# A minibinder against an Acetobacteraceae DUF2147 protein

An arginine on one of the target's loops hydrogen-bonded to the starting binder's backbone in two places. The target was a DUF2147 domain-containing protein from Acetobacteraceae, possibly a single domain of it, and the binder was a helical miniprotein of 78 residues. All structures and outcomes here were computed, and none was measured.

Target sequence: MGVCLSALSPAHLSLARAAGSAADDPIGIWTGTLVADRGICPETRAPSTLQIGAKRIAFTPADGAQTLHGTRDGAQGTFHAQLVLSDMNHKPFPMVFEARPSGDTMAGTYGTPRCRAHVVMTRPESHGLSHFLGH

Starting binder: QKKKFEFTEENLEKLLDFFKKDKSPEEAKEFFKKNGLTLEDFKKFQEKYQEYKNDPKKKKYVKPFRQAFQKFLIYIPQ

Predicted complex (target, then binder):
Amino acid sequence: MGVCLSALSPAHLSLARAAGSAADDPIGIWTGTLVADRGICPETRAPSTLQIGAKRIAFTPADGAQTLHGTRDGAQGTFHAQLVLSDMNHKPFPMVFEARPSGDTMAGTYGTPRCRAHVVMTRPESHGLSHFLGH
Amino acid sequence: QKKKFEFTEENLEKLLDFFKKDKSPEEAKEFFKKNGLTLEDFKKFQEKYQEYKNDPKKKKYVKPFRQAFQKFLIYIPQ
């Protein structure tokens, strides 16, 4: 009589991960509306995109104007991206993004020396043919 | 007293065109000074963007506006 229960763990864990909370399955494209909170932001509401790869991420705060690059913190499950430009006085102008999973969404913050904003990001529905045709 | 930037269509096109190309900090500073642009003007700049964004005949300006916004906010003194 063998030990049957230990043989199920790896395969069943893989199937459970297919259920796909943001923390368990972050890889892919996330979208959301970046909402200004404080200061002077380019737009009060702007579309934004977060692309998460295995080790690298890219955040675009307003449809392709600038793209922040960074990495994911595997131990903490958070995501950090930045782009540092120079202002007219040759001083750093950092643009910083941070996100963490929150259920099925990514909760993000964005900041520059002039602007603070937040975003709640979701996955776009794509390749969901039954979603479009069945509703 | 001081000359103030007026957001006419001609002046907006000049502003957008200025930021289509890379500019040195010195070039940006001189442009702002010559045209009387300050950070205070950014709100009206945003209002013009909303006006243009909602006009189907002016969709070609949306990307130039977004590009100019970011450069404006990096370079404008404050």

Besides that arginine, Arg114, the target offered a loop from Ile40 to Glu43, met by binder helices 3 and 4, and a patch from Asp87 to Phe93, met by helices 2 and 4 and the tail. Each trial altered the working design, the best one so far.

## Helix 4 and target Glu43

In trial 1, Arg66Trp + Phe69Tyr was predicted to bind far worse. Binder Arg66 had formed a salt bridge with target Glu43, and Phe69 had rested against target Pro42. Losing the charge pair was a plausible cause, but the variant could not be placed reliably, and neither substitution was tested alone.

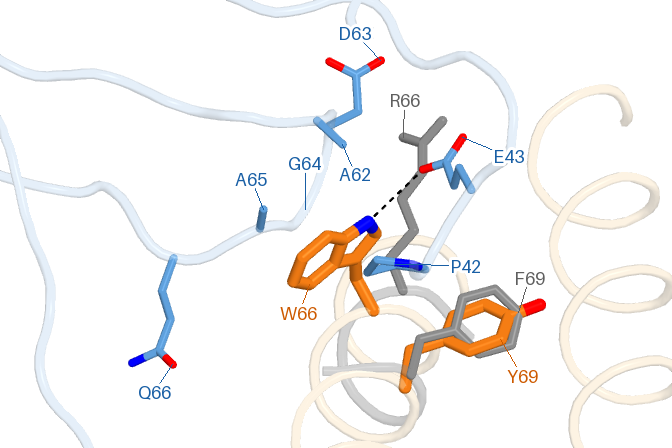
Arg66Trp + Phe69Tyr near target Pro42, Glu43 and Ala62 to Gln66, with old side chains gray, new ones orange and target residues blue. In every panel, a dashed line is a polar contact in that particular model; the text counts only contacts that most of the models share.

## Around target Met88 and Arg114

Leu39Arg + Ile76Tyr gave a poorer predicted binder in trial 2. Leu39 had touched target Ile40 and Arg114, whereas arginine found no lasting partner, perhaps repelled by Arg114. Tyr76 kept the backbone hydrogen bond to Arg114 and reached target Met88, but binder Pro25 lost that methionine.

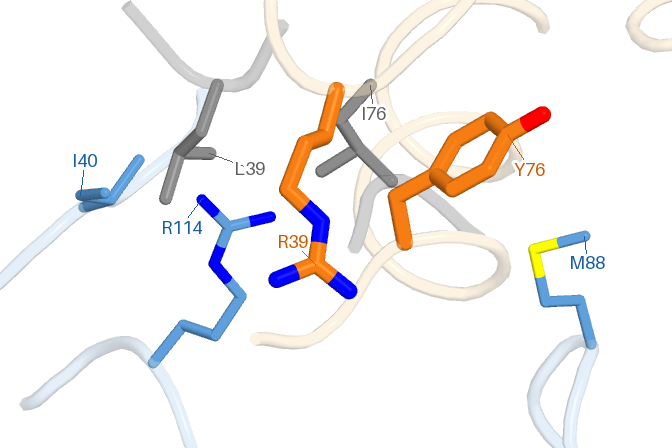
Leu39Arg + Ile76Tyr with target Ile40, Met88 and Arg114.

Trial 3, Lys29Tyr + Gln78Arg, reduced predicted binding. Lys29 had lain against target Met88, while Gln78 only grazed target Arg114. The new complex was too uncertain to show which change mattered.

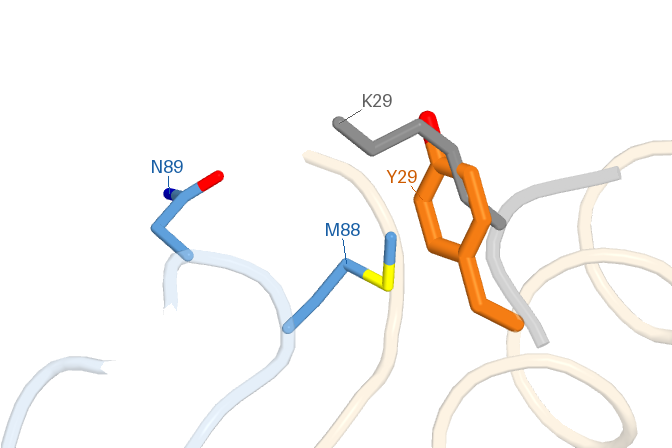
Lys29Tyr beside target Met88 and Asn89.

With Ile76Met + Pro77Leu in trial 4, the modelled interface deteriorated sharply. Ile76 had bonded to target Arg114 through its backbone, and Pro77 had contacted target Met88. No dependable arrangement emerged; removing the proline may have loosened the tail.

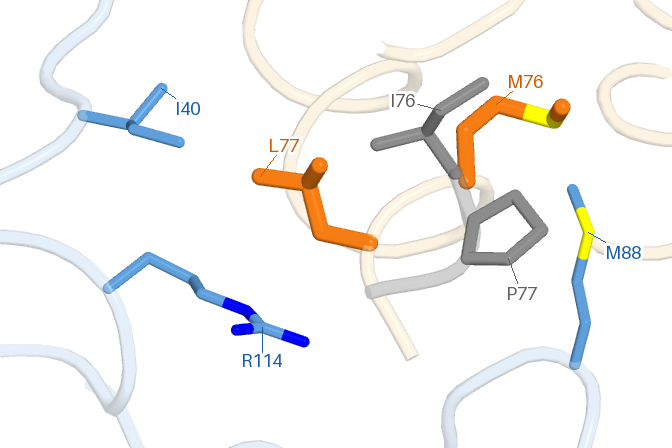
Ile76Met + Pro77Leu with target Ile40, Met88 and Arg114.

Leu39Met + Ile76Pro, trial 5, was predicted to weaken binding greatly. Both original residues had engaged target Arg114. Proline restricts the backbone and could have disturbed the hydrogen bond from position 76, though no trustworthy structure was available to check.

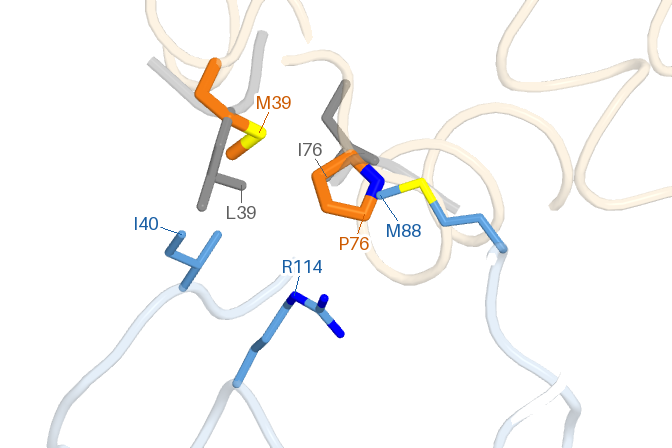
Leu39Met + Ile76Pro near target Ile40, Met88 and Arg114.

Trial 6, Pro25Val + Ile74Ala, produced a much poorer predicted binder. Pro25 had sat against target Met88 and His90, and Ile74 against target Phe93. Alanine offers an aromatic ring little surface, but with the binder's placement unresolved, either change could have been responsible.

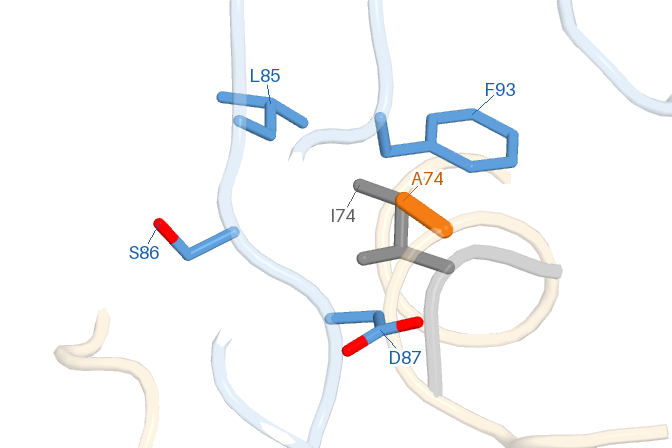
Ile74Ala beside target Leu85 to Asp87 and Phe93.

## Helix 3 along target Ile40 to Glu43

In trial 7, Phe45Met + Tyr49Phe improved predicted binding and became the working design. Phe49 still lay against target Glu43, without tyrosine's hydrogen bond, so the hydroxyl appeared dispensable. Position 45 had no consistent target contact before or after, and the contacts did not explain the gain.

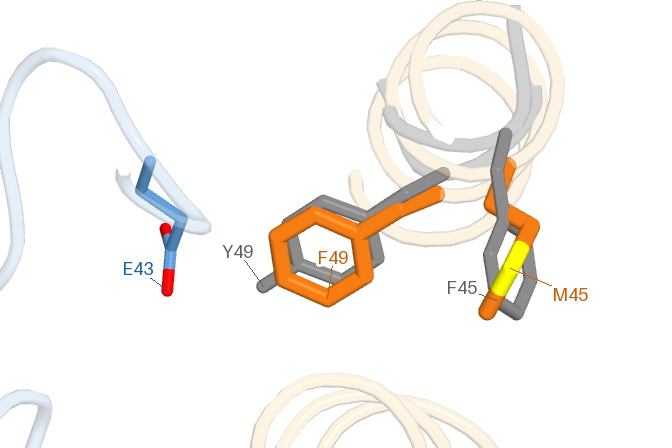
Phe45Met + Tyr49Phe with target Glu43.

Leu39Trp was predicted to bind far worse in trial 8. Tryptophan touched target Ile40 as leucine had, but binder Pro25 lost target Asp87 and Met88, and binder Glu26 lost its hydrogen bond to target His90. The bulky ring may have shifted the binder enough to displace helix 2.

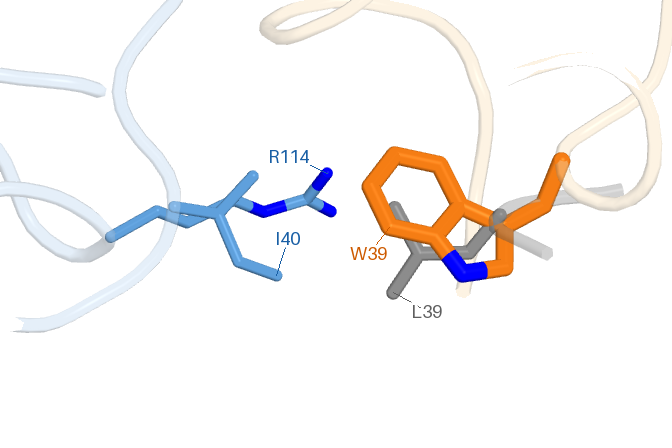
Leu39Trp beside target Ile40 and Arg114.

Trial 9, Gln46Met, greatly reduced predicted binding. The glutamine had hydrogen-bonded to the backbone of target Cys41 and Pro42; methionine merely leaned on that proline. This stretch of backbone probably needed a polar partner, which a greasy side chain of similar length could not supply.

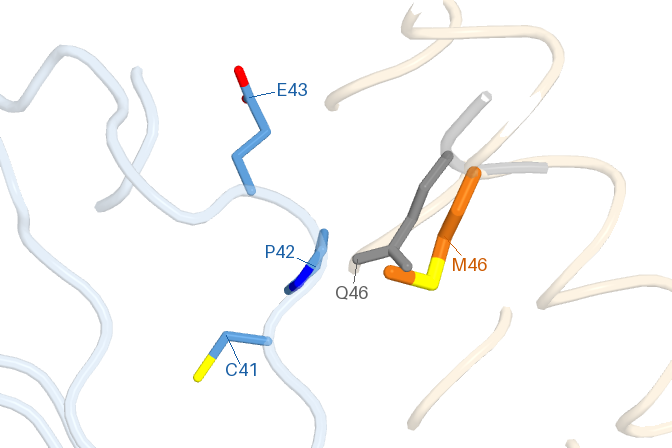
Gln46Met with target Cys41, Pro42 and Glu43.

## Helices 3 and 4 around target Pro42

The modelled interface deteriorated badly with Phe49Leu + Leu73Val in trial 10. Phe49 had covered target Glu43, and Leu73 had spanned target Pro42 and Arg114. The smaller replacements may have fallen short of those partners, although the variant had no reliable placement.

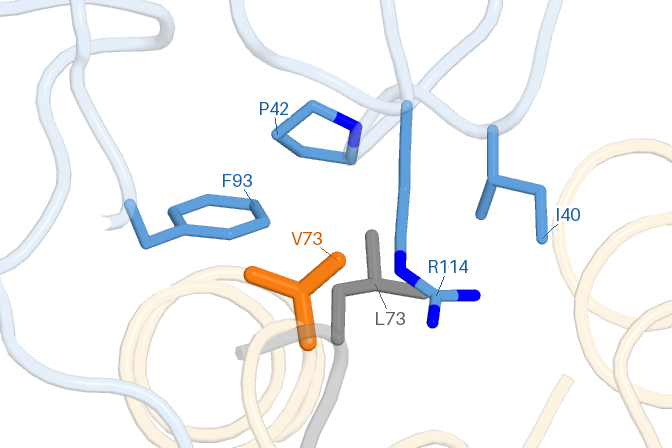
Leu73Val among target Ile40, Pro42, Phe93 and Arg114.

Trial 11, Gln50Glu + Phe69Leu, was predicted to strengthen binding, and both substitutions were carried forward. Leu69 only brushed target Pro42, where phenylalanine had packed, and binder Gln70 now reached that proline. The smaller residue may have let helix 4 settle differently. Position 50 made no steady target contact in either form, though its new charge could have contributed.

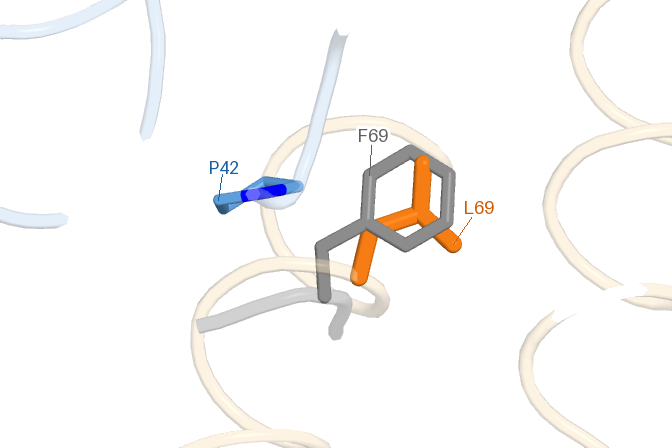
Phe69Leu beside target Pro42.

Leu69Tyr + Gln70Arg made a far poorer predicted binder in trial 12. Tyr69 pressed on target Pro42, and Arg70 met target Pro42 and Gln66, but glutamine's hydrogen bond to the backbone of target Ala65 was gone. That loss, or the return of a ring at position 69, may have outweighed the added packing.

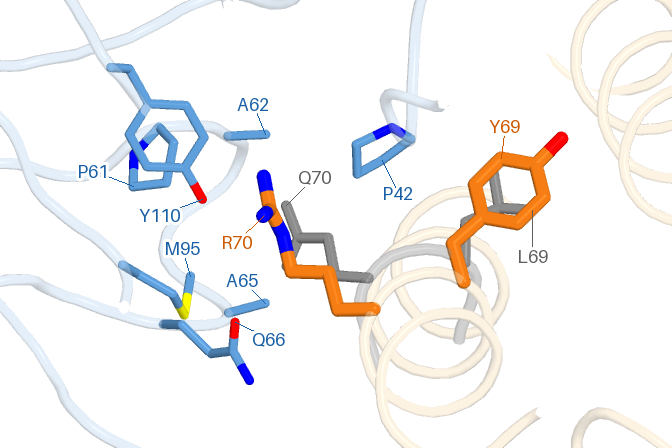
Leu69Tyr + Gln70Arg with target residues including Pro42, Ala65 and Gln66.

With Phe42Gly in trial 13, the modelled interface improved, giving a new working design. The binder's phenylalanine had contacted target Ile40 and Pro42, while glycine scarcely reached Ile40. Binder Leu39 now met target Arg114, Leu69 closed onto Pro42, and Gln70 bonded to the backbone of target Asp63. Binder Gln46 gave up its bond to Pro42, and Leu73 its packing against Arg114. Glycine usually destabilizes a helix, but removing the ring perhaps let its neighbours seat better.

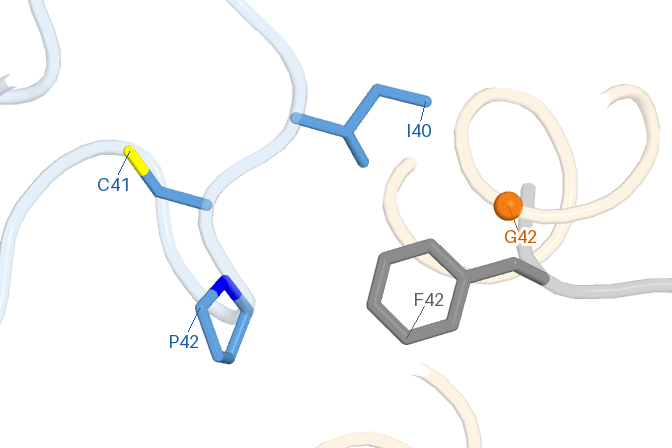
Binder Phe42Gly opposite target Ile40, Cys41 and Pro42.

## The helix ends and the tail

Trial 14, Leu73Ala + Ile76Gly, was predicted to bind worse. Both positions kept their backbone bonds to target Arg114, and binder Phe72 and Pro77 added their own. However, Ala73 no longer reached target Ile40, and helix 2 lost contacts with target Met88 and Asn89. The extra backbone bonds apparently did not compensate.

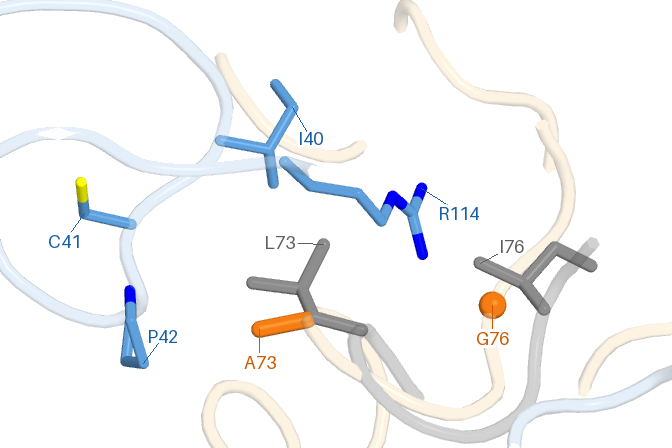
Leu73Ala + Ile76Gly with target Ile40 to Pro42 and Arg114.

Asn54Lys left predicted binding essentially unchanged in trial 15 and was not kept. Neither side chain at this helix 3 position engaged the target steadily, which probably explains the indifference.

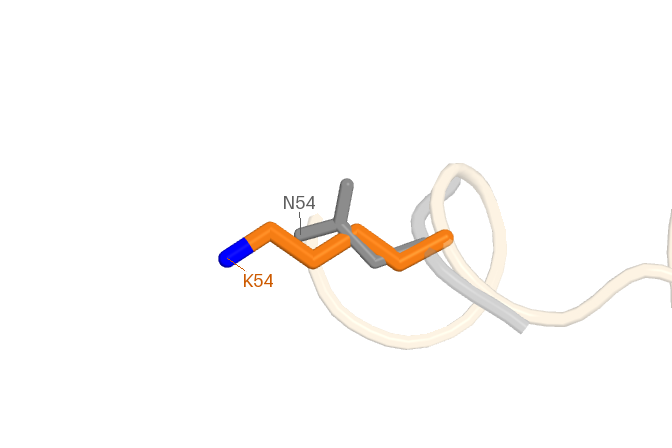
Asn54Lys, with no target residue near enough to draw.

In trial 16, Ile76Val + Gln78Asn reduced predicted binding. Val76 lost the backbone bond to target Arg114 and only skimmed target Met88, while position 78 remained marginal. Helix 2 again lost contacts with Met88 and Asn89, suggesting that the tail influenced how it sat.

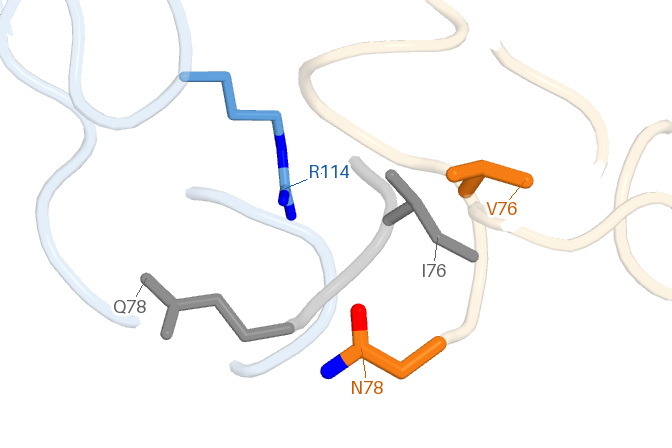
Ile76Val + Gln78Asn beside target Arg114.

Leu73Asn, trial 17, was predicted to weaken binding severely. Asparagine retained the contact with target Pro42 and the backbone bond to target Arg114, but lost target Ile40, and the same helix 2 contacts disappeared. A polar amide seemed ill suited to this hydrophobic spot.

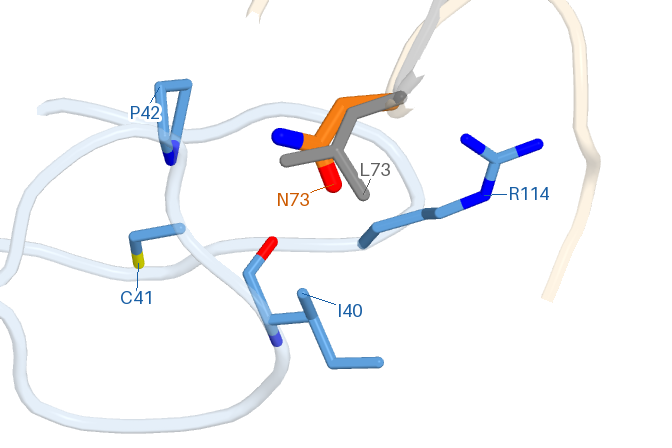
Leu73Asn with target Ile40 to Pro42 and Arg114.

## The interface as a whole

The best design was that of trial 13, carrying Phe42Gly + Phe45Met + Tyr49Phe + Gln50Glu + Phe69Leu. It was predicted to bind far better than the start, with a confidently modelled interface.

Final binder: QKKKFEFTEENLEKLLDFFKKDKSPEEAKEFFKKNGLTLEDGKKMQEKFEEYKNDPKKKKYVKPFRQALQKFLIYIPQ

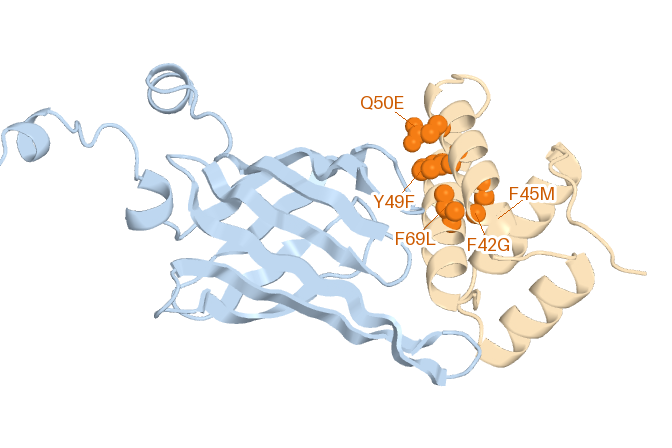
The final complex, with the target pale blue, the binder pale orange and side chains differing from the start as orange spheres.

The predictions favored a binder that met target Ile40, Pro42 and Arg114 with medium-sized hydrophobic side chains, leucines at 39, 69 and 73, and left room at its own position 42. Binder Gln46 and Gln70 supplied hydrogen bonds to the target's backbone. Target Glu43 was flanked by binder Phe49 and salt-bridged by binder Lys53 and Arg66. The backbone at binder positions 73 and 76 held Arg114, Ile74 lay against target Leu85 and Phe93, and binder Pro25, Lys29, Phe32 and Pro77 gathered around target Met88.

The clearest things to avoid, each tested alone, were tryptophan at 39, methionine in place of the amide at 46, and asparagine at 73. On the less direct evidence of paired substitutions, the predictions also favored keeping the binder's Arg66, Gln70, Ile74, helix 2 contacts and tail as they were.